# Side-chain replacements in a minibinder against an NTF2 family protein

The starting design is a 71-residue helical minibinder that sits against a nuclear transport factor 2 (NTF2) family protein from Actinomycetes.

Target sequence: MLFAALVTAGCGAGSASGADAPKTDDRGEITQQIYRFYATMEDRQFDKLNTVLADGVVVKTPFGTTTGRDKVIAQTAEAAKQEDRAQHVVTNVLVDVNGDKATVRAFVDQLIGSSKTPQGKMGPQPTTTVSSLMRYEATKTPDGWRLSHIEGDVLWAAQAPAGQ

Starting design: MTKKEKELIEDVELLMIQLKLQGGGEEEFKALKKKLEKLIKEYGFENNKDIKKIVEKKYEKFVKEMKKKSQ

Binder helix 1 lies against target strand residues, including Ile112, Thr128 and Val154. Helices 1 and 2 together surround Phe63, on a target loop. At another target loop, helices 1 and 3 meet Gln82, and binder Lys20 forms a salt bridge with Asp84.

All structures and effects on binding here are computed, not measured, and reflect how a structure prediction model rates the interface. Each variant is made from the running best and compared with it.

## 1. Ala31Leu

Binder Ala31, in helix 2, rests against target Phe63. With leucine there, computed binding is about the same, and the starting design stays. Leu31 still touches the ring, but binder Gln18 and Glu28 no longer do, so the added bulk may only trade one contact for others.

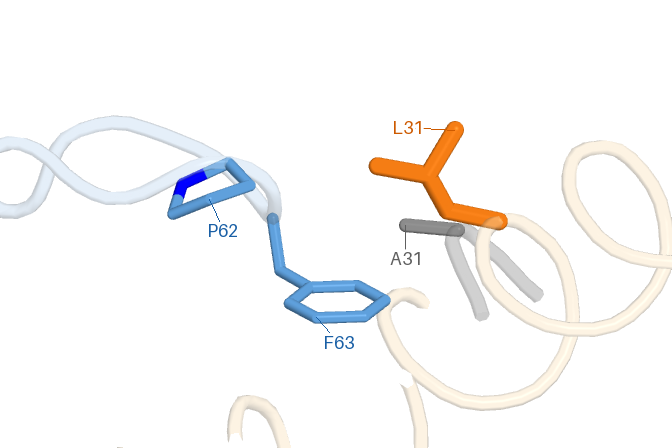
Ala31Leu beside target Pro62 and Phe63, with the old side chain gray, the new one orange and target residues blue. These views use one predicted model apiece and draw its polar contacts as dashes; only those that persist from model to model count as bonds in the text.

## 2. Lys20Tyr

Binder Lys20, in helix 1, lies along target Gln82 and pairs with Asp84. Tyrosine is strongly disfavored by the calculation, and the binder can no longer be placed reliably. A rigid, neutral ring probably suits this polar loop poorly.

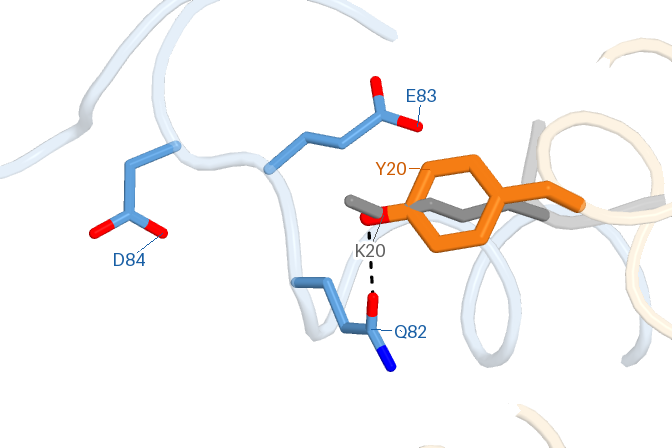
Lys20Tyr with target Gln82, Glu83 and Asp84.

## 3. Ile17His

In helix 1, binder Ile17 contacts target Thr128 and Gln159. The replacement is predicted to diminish binding. Histidine keeps only the Thr128 contact, suggesting that a flat, polar ring fits these strands less well than a branched aliphatic group.

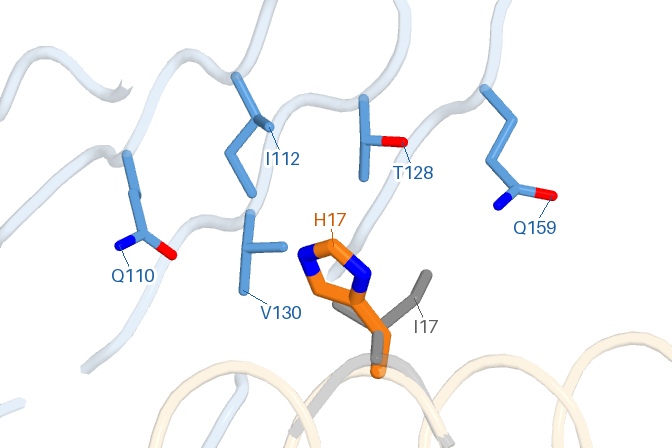
Ile17His among target Ile112, Thr128, Val130 and Gln159.

## 4. Ile17Ala/Leu32Ser/Lys35Gln

Binder Ile17 meets target Thr128 and Gln159. In helix 2, Leu32 and Lys35 touch target Phe63, and Lys35 also hydrogen-bonds to the target's Pro62 backbone. Computed binding goes down. Ala17 only grazes its partners, Ser32 still reaches Phe63, and Gln35 keeps the hydrogen bond but leaves the ring. Reduced nonpolar packing is a plausible cause, though no single replacement can be blamed.

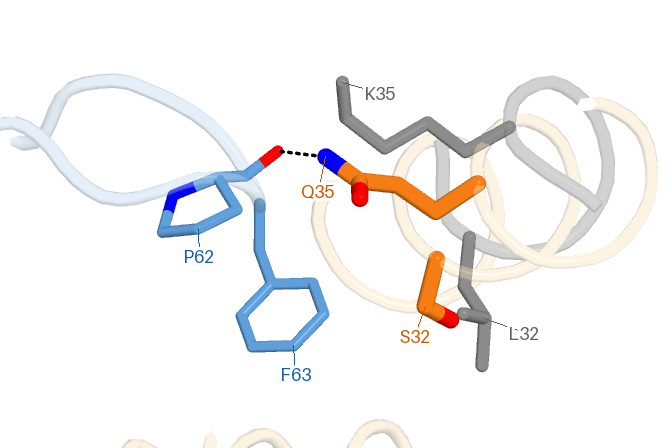
Lys35Gln and Leu32Ser beside target Pro62 and Phe63.

## 5. Lys20His

Histidine replaces the binder lysine that reaches target Gln82 and Asp84. The change is predicted to be harmful. His20 stays against Gln82 without the salt bridge, and hydrogen bonds from other binder residues to target Gln75, Glu78 and Gln82 disappear. Histidine may be too short and too weakly charged for this acidic loop.

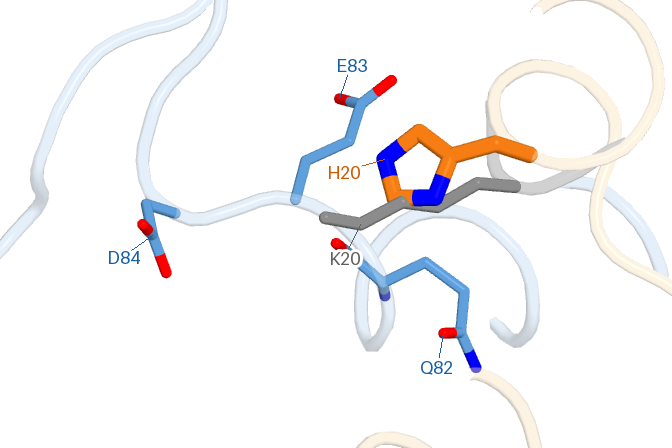
Lys20His near target Gln82, Glu83 and Asp84.

## 6. Leu14Val

Binder Leu14, in helix 1, only brushes target Val154 and Ala157. Valine is predicted to be harmless but no improvement, and it is not kept. It settles against Ala157, while contacts gained and lost elsewhere appear to cancel.

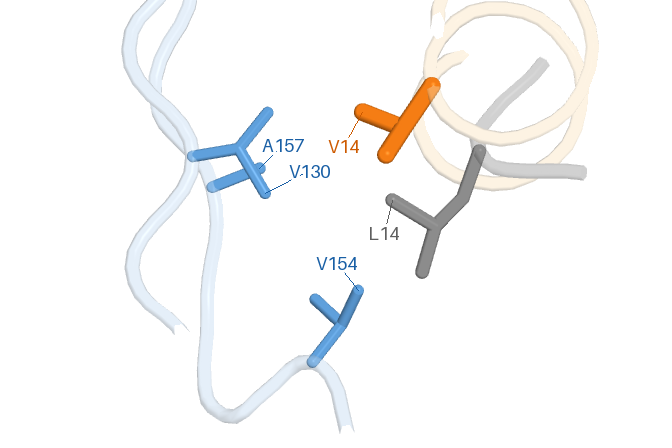
Leu14Val with target Val130, Val154 and Ala157.

## 7. Lys20Arg

Binder Lys20, the partner of target Gln82 and Asp84, becomes arginine. Computed binding goes up, and this variant becomes the running best. Arg20 lies against Gln82 but shows no salt bridge, so the contacts do not explain the gain. Its long reach and spread-out positive charge may suit the acidic surroundings.

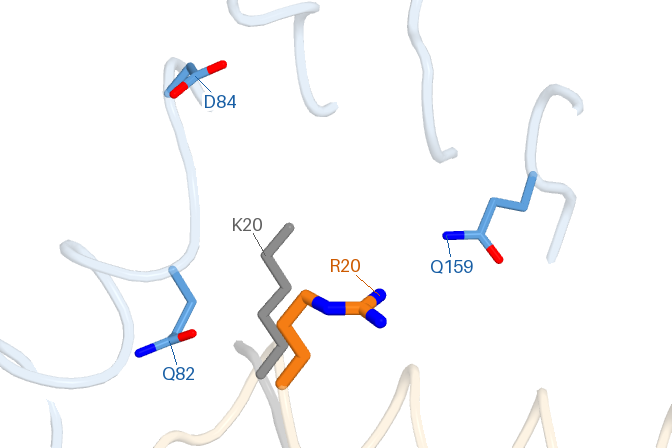
Lys20Arg with target Gln82, Asp84 and Gln159.

## 8. Arg20Asp

Aspartate takes the place of binder Arg20, which rests on target Gln82. The calculation disfavors it. Asp20 hardly reaches Gln82, and the binder loses hydrogen bonds to target Pro62 and Gln75. Besides being short, aspartate is probably repelled by target Glu83 and Asp84.

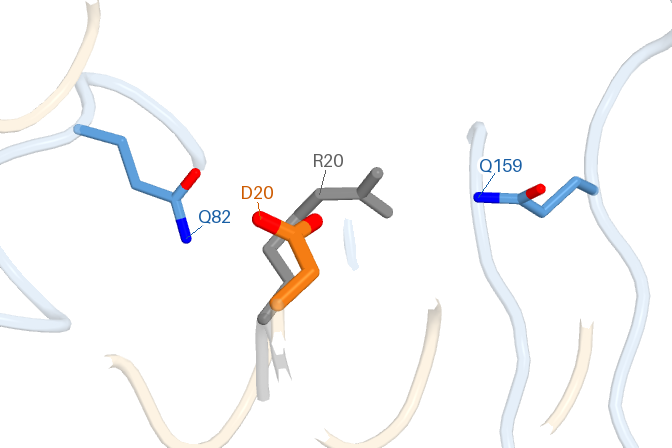
Arg20Asp near target Gln82 and Gln159.

## 9. Leu19Arg/Gly24Glu

Binder Leu19, in helix 1, presses on target Phe63, while Gly24, in the following loop, skims target Glu78. Computed binding falls sharply, and no dependable bound arrangement emerges. Arginine may disrupt the nonpolar cluster around Phe63, or glutamate may strain the loop or repel Glu78. The pair cannot separate these possibilities.

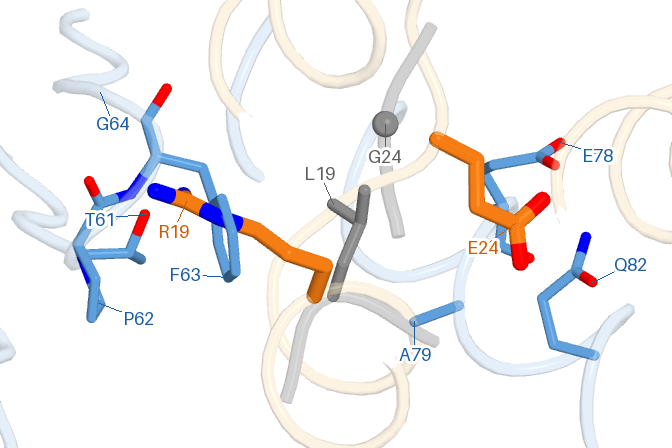
Leu19Arg/Gly24Glu laid onto the earlier design's pose, with target Pro62, Phe63, Glu78 and Gln82.

## 10. Glu13Asp

Binder Glu13, in helix 1, has no consistent contact with the target. Shortening it is predicted to make little difference, and the running best stays. Asp13 keeps the charge and just grazes target Gln159, as might be expected of a peripheral position.

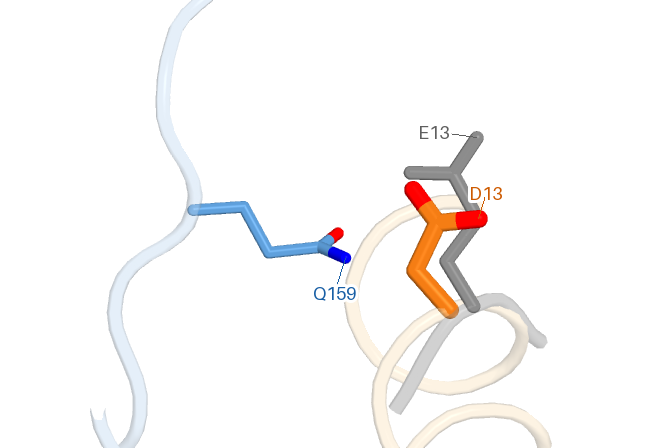
Glu13Asp beside target Gln159.

## 11. Arg20Asn/Leu32Tyr

Binder Arg20 touches target Gln82, and binder Leu32 touches target Phe63. Together the replacements are predicted to diminish binding greatly, leaving the binder's placement uncertain. Asparagine gives up length and charge, and tyrosine may crowd Phe63. Either could be responsible.

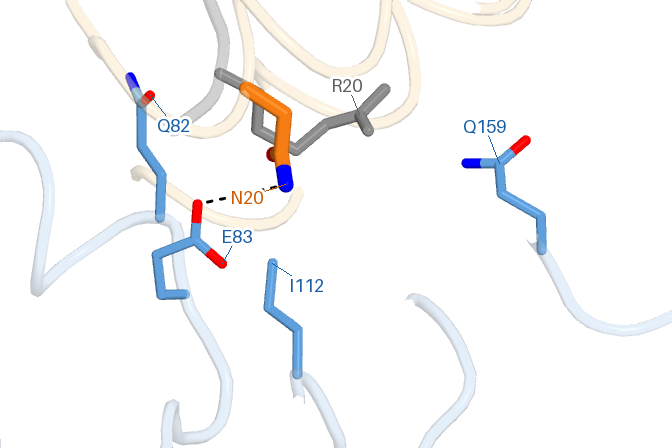
Arg20Asn with target Gln82, Glu83, Ile112 and Gln159.

## 12. Lys35Tyr/Met66Asn

Binder Lys35 holds target Pro62 and Phe63, while binder Met66, in helix 3, lies on target Gln82 and hydrogen-bonds to it through the backbone. This variant is strongly disfavored by the calculation. Asn66 hydrogen-bonds to Gln82, but Tyr35 finds no lasting partner, and binder Gln22 slips off Phe63. A looser grip on that target loop may explain the result, although Met66Asn could contribute.

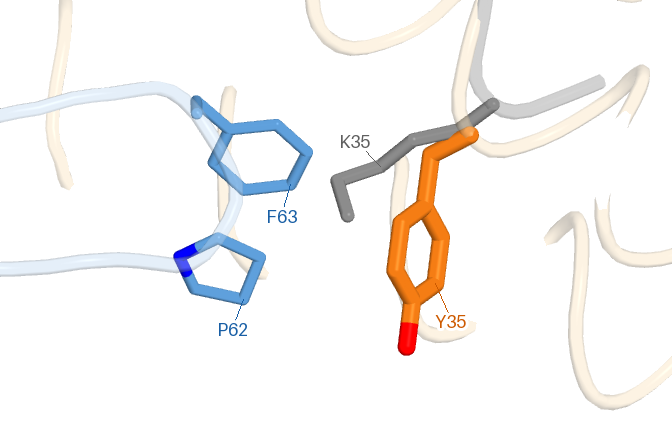
Lys35Tyr beside target Pro62 and Phe63.

## 13. Leu19Val/Gly23Ser/Lys69Leu

Binder Leu19 contacts target Phe63, the backbone of loop residue Gly23 hydrogen-bonds to target Gln75, and Lys69 in helix 3 hydrogen-bonds to the target's Gln82 backbone. The combination is predicted to be very harmful. There is no trustworthy complex from which to read new contacts. Valine has less reach, serine restricts the loop and leucine has no side-chain donor, so several attachments may weaken at once.

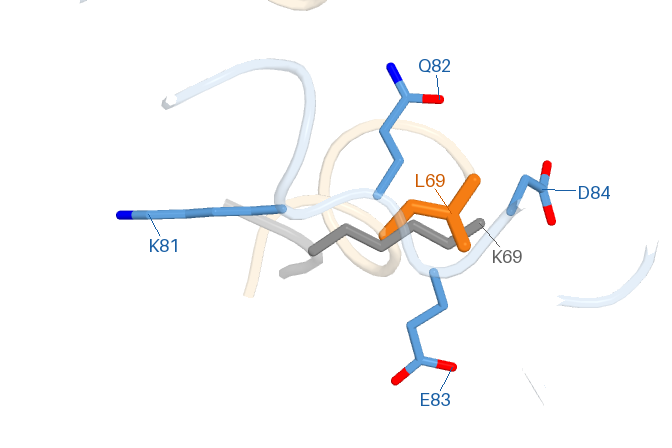
Lys69Leu with target Lys81, Gln82, Glu83 and Asp84.

## 14. Ile17Thr/Arg20Phe/Leu21Lys

Along binder helix 1, Ile17 meets target Gln159, Arg20 meets Gln82, and Leu21 sits among target Gln110, Ile112 and Val130. Computed binding drops steeply, and the model cannot settle on a pose. Phenylalanine recalls the disfavored tyrosine at position 20, though added polarity at 17 and a charge at 21 may also matter.

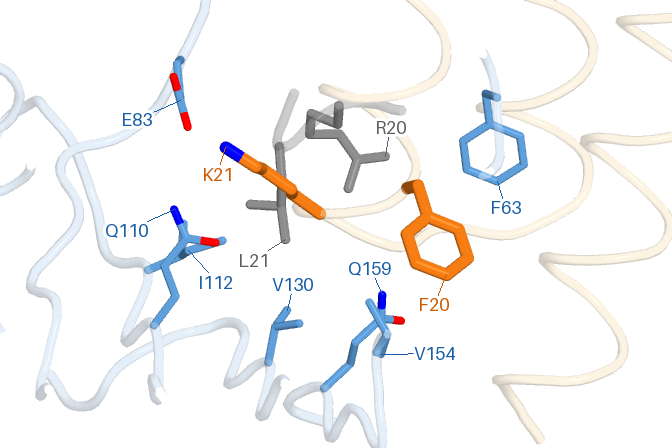
Leu21Lys and Arg20Phe among target Glu83, Gln110, Ile112 and Val130.

## 15. Leu14Met/Glu65Leu

In the running best, binder Leu14 contacts target Val154, and Glu65 in helix 3 lightly brushes target Gln82. Computed binding holds about level, and neither replacement is kept. Met14 shifts to target Ala157, Leu65 remains marginal, and binder Arg20 gains a hydrogen bond to target Thr128. Position 14 seems tolerant of different nonpolar shapes.

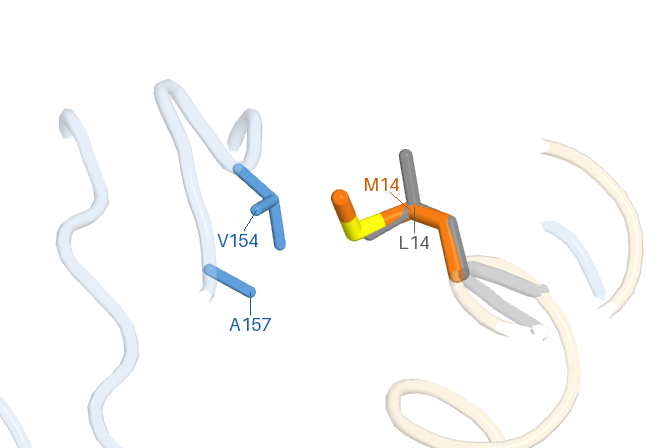
Leu14Met with target Val154 and Ala157.

## 16. Leu14Ile/Leu21Gln/Lys35Leu

Binder Leu14 touches target Val154, and Leu21 touches target Gln110, Ile112 and Val130. Binder Lys35 lies on target Pro62 and Phe63, with a hydrogen bond to the Pro62 backbone. The set is predicted to boost binding and is carried forward as the running best.

Ile14 now spans target Ala157, Ala158 and Gln159. Gln21 hydrogen-bonds to Gln110 while staying against Ile112, and Leu35 covers Pro62 and Phe63 without the hydrogen bond. Elsewhere, binder Arg20 forms a salt bridge with target Asp84, and binder Glu10 bonds to the Gln159 backbone. Broader strand packing and new polar pairings may both help, but the credit cannot be divided among the replacements.

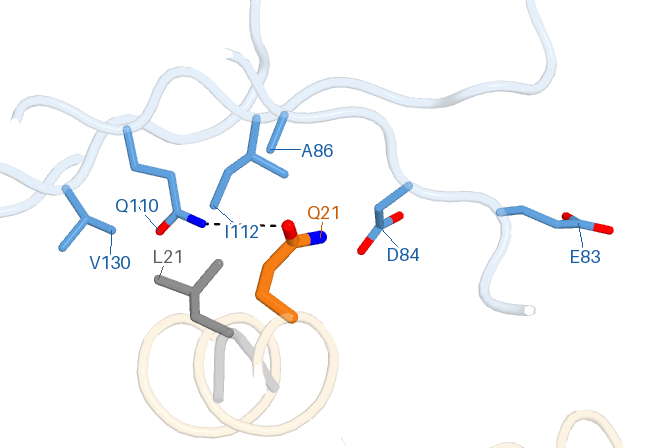
Leu21Gln among target Asp84, Gln110, Ile112 and Val130.

## 17. Glu10Asn

Binder Glu10, in helix 1, lies against target Gln159 and hydrogen-bonds to its backbone. The calculation has no clear preference, so glutamate stays. Asn10 also hydrogen-bonds to Gln159, as binder Glu13 now does, which probably compensates for the original contact.

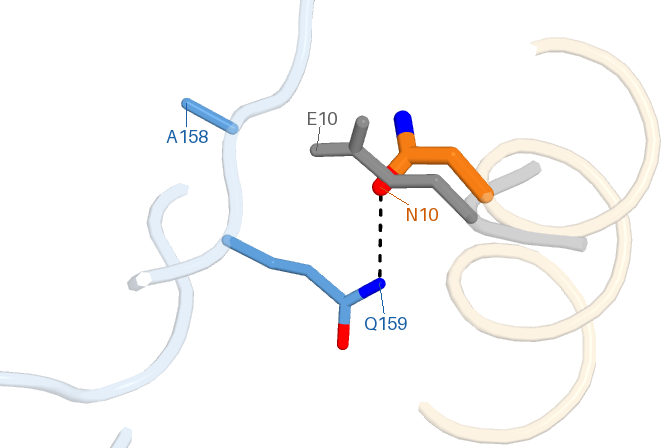
Glu10Asn beside target Ala158 and Gln159.

## 18. Ile17Val/Gln18Met

Binder Ile17 rests on target Ile112 and Thr128, and its helix 1 neighbor Gln18 rests on target Phe63. The pair is favored by the calculation and becomes the running best. Val17 keeps both contacts, while Met18 reaches target Phe63, Val130 and Val154. Binder Gln21 loses its hydrogen bond to target Gln110. A flexible, nonpolar methionine plausibly fits this hydrophobic patch better than an amide, though neither replacement is tested alone.

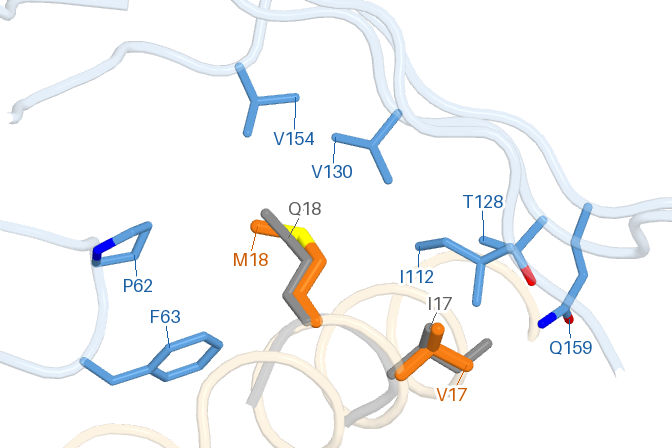
Gln18Met and Ile17Val with target Phe63, Ile112, Thr128, Val130 and Val154.

## 19. Glu10Leu/Gly24Thr

Binder Glu10 hydrogen-bonds to the backbone of target Gln159, and loop residue Gly24 skims target Gln75. Computed binding goes far down, and the running best stays. Leu10 touches Gln159 without the hydrogen bond, and Thr24 makes no persistent contact. These modest changes hardly explain so large a fall, but a branched side chain may also strain a loop that needs glycine.

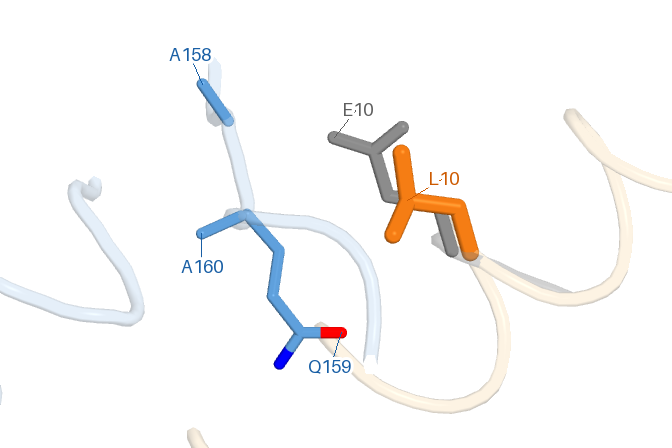
Glu10Leu near target Ala158, Gln159 and Ala160.

## The resulting design

The overall best is variant 18, which carries Leu14Ile/Ile17Val/Gln18Met/Lys20Arg/Leu21Gln/Lys35Leu. The calculation strongly favors it over the starting design and models its interface with confidence.

Final sequence: MTKKEKELIEDVEILMVMLRQQGGGEEEFKALKKLLEKLIKEYGFENNKDIKKIVEKKYEKFVKEMKKKSQ

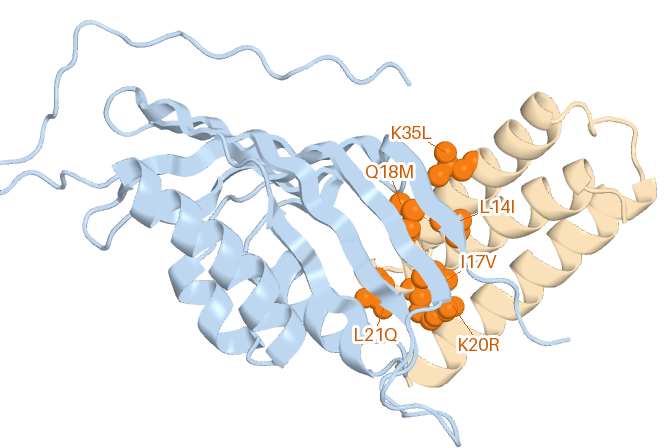
The whole final complex, with the target pale blue, the binder pale orange and side chains that differ from the start as orange spheres.

## What this target wants from a binder

The predictions favor a largely nonpolar enclosure for target Phe63, formed by binder Met18, Leu19, Ala31, Leu32 and Leu35. Binder Glu28 and Gln22 complete it, and Gln22 also hydrogen-bonds to target Thr61. Along the target's strands, the favored design has branched aliphatic side chains at binder positions 14 and 17, methionine at 18 extending to Val130 and Val154, glutamine at 21 against Ile112, and a hydrogen-bonding partner for Gln159 at position 10. Facing target Gln82 and Asp84, binder position 20 does best with a long, positive side chain, arginine ahead of lysine.

The predictions disfavor rings or aspartate at binder position 20, and histidine at 17. They also argue against tyrosine at 32 or 35 and against replacing Leu19, Gly23 or Gly24, although that evidence comes only from variants with several replacements.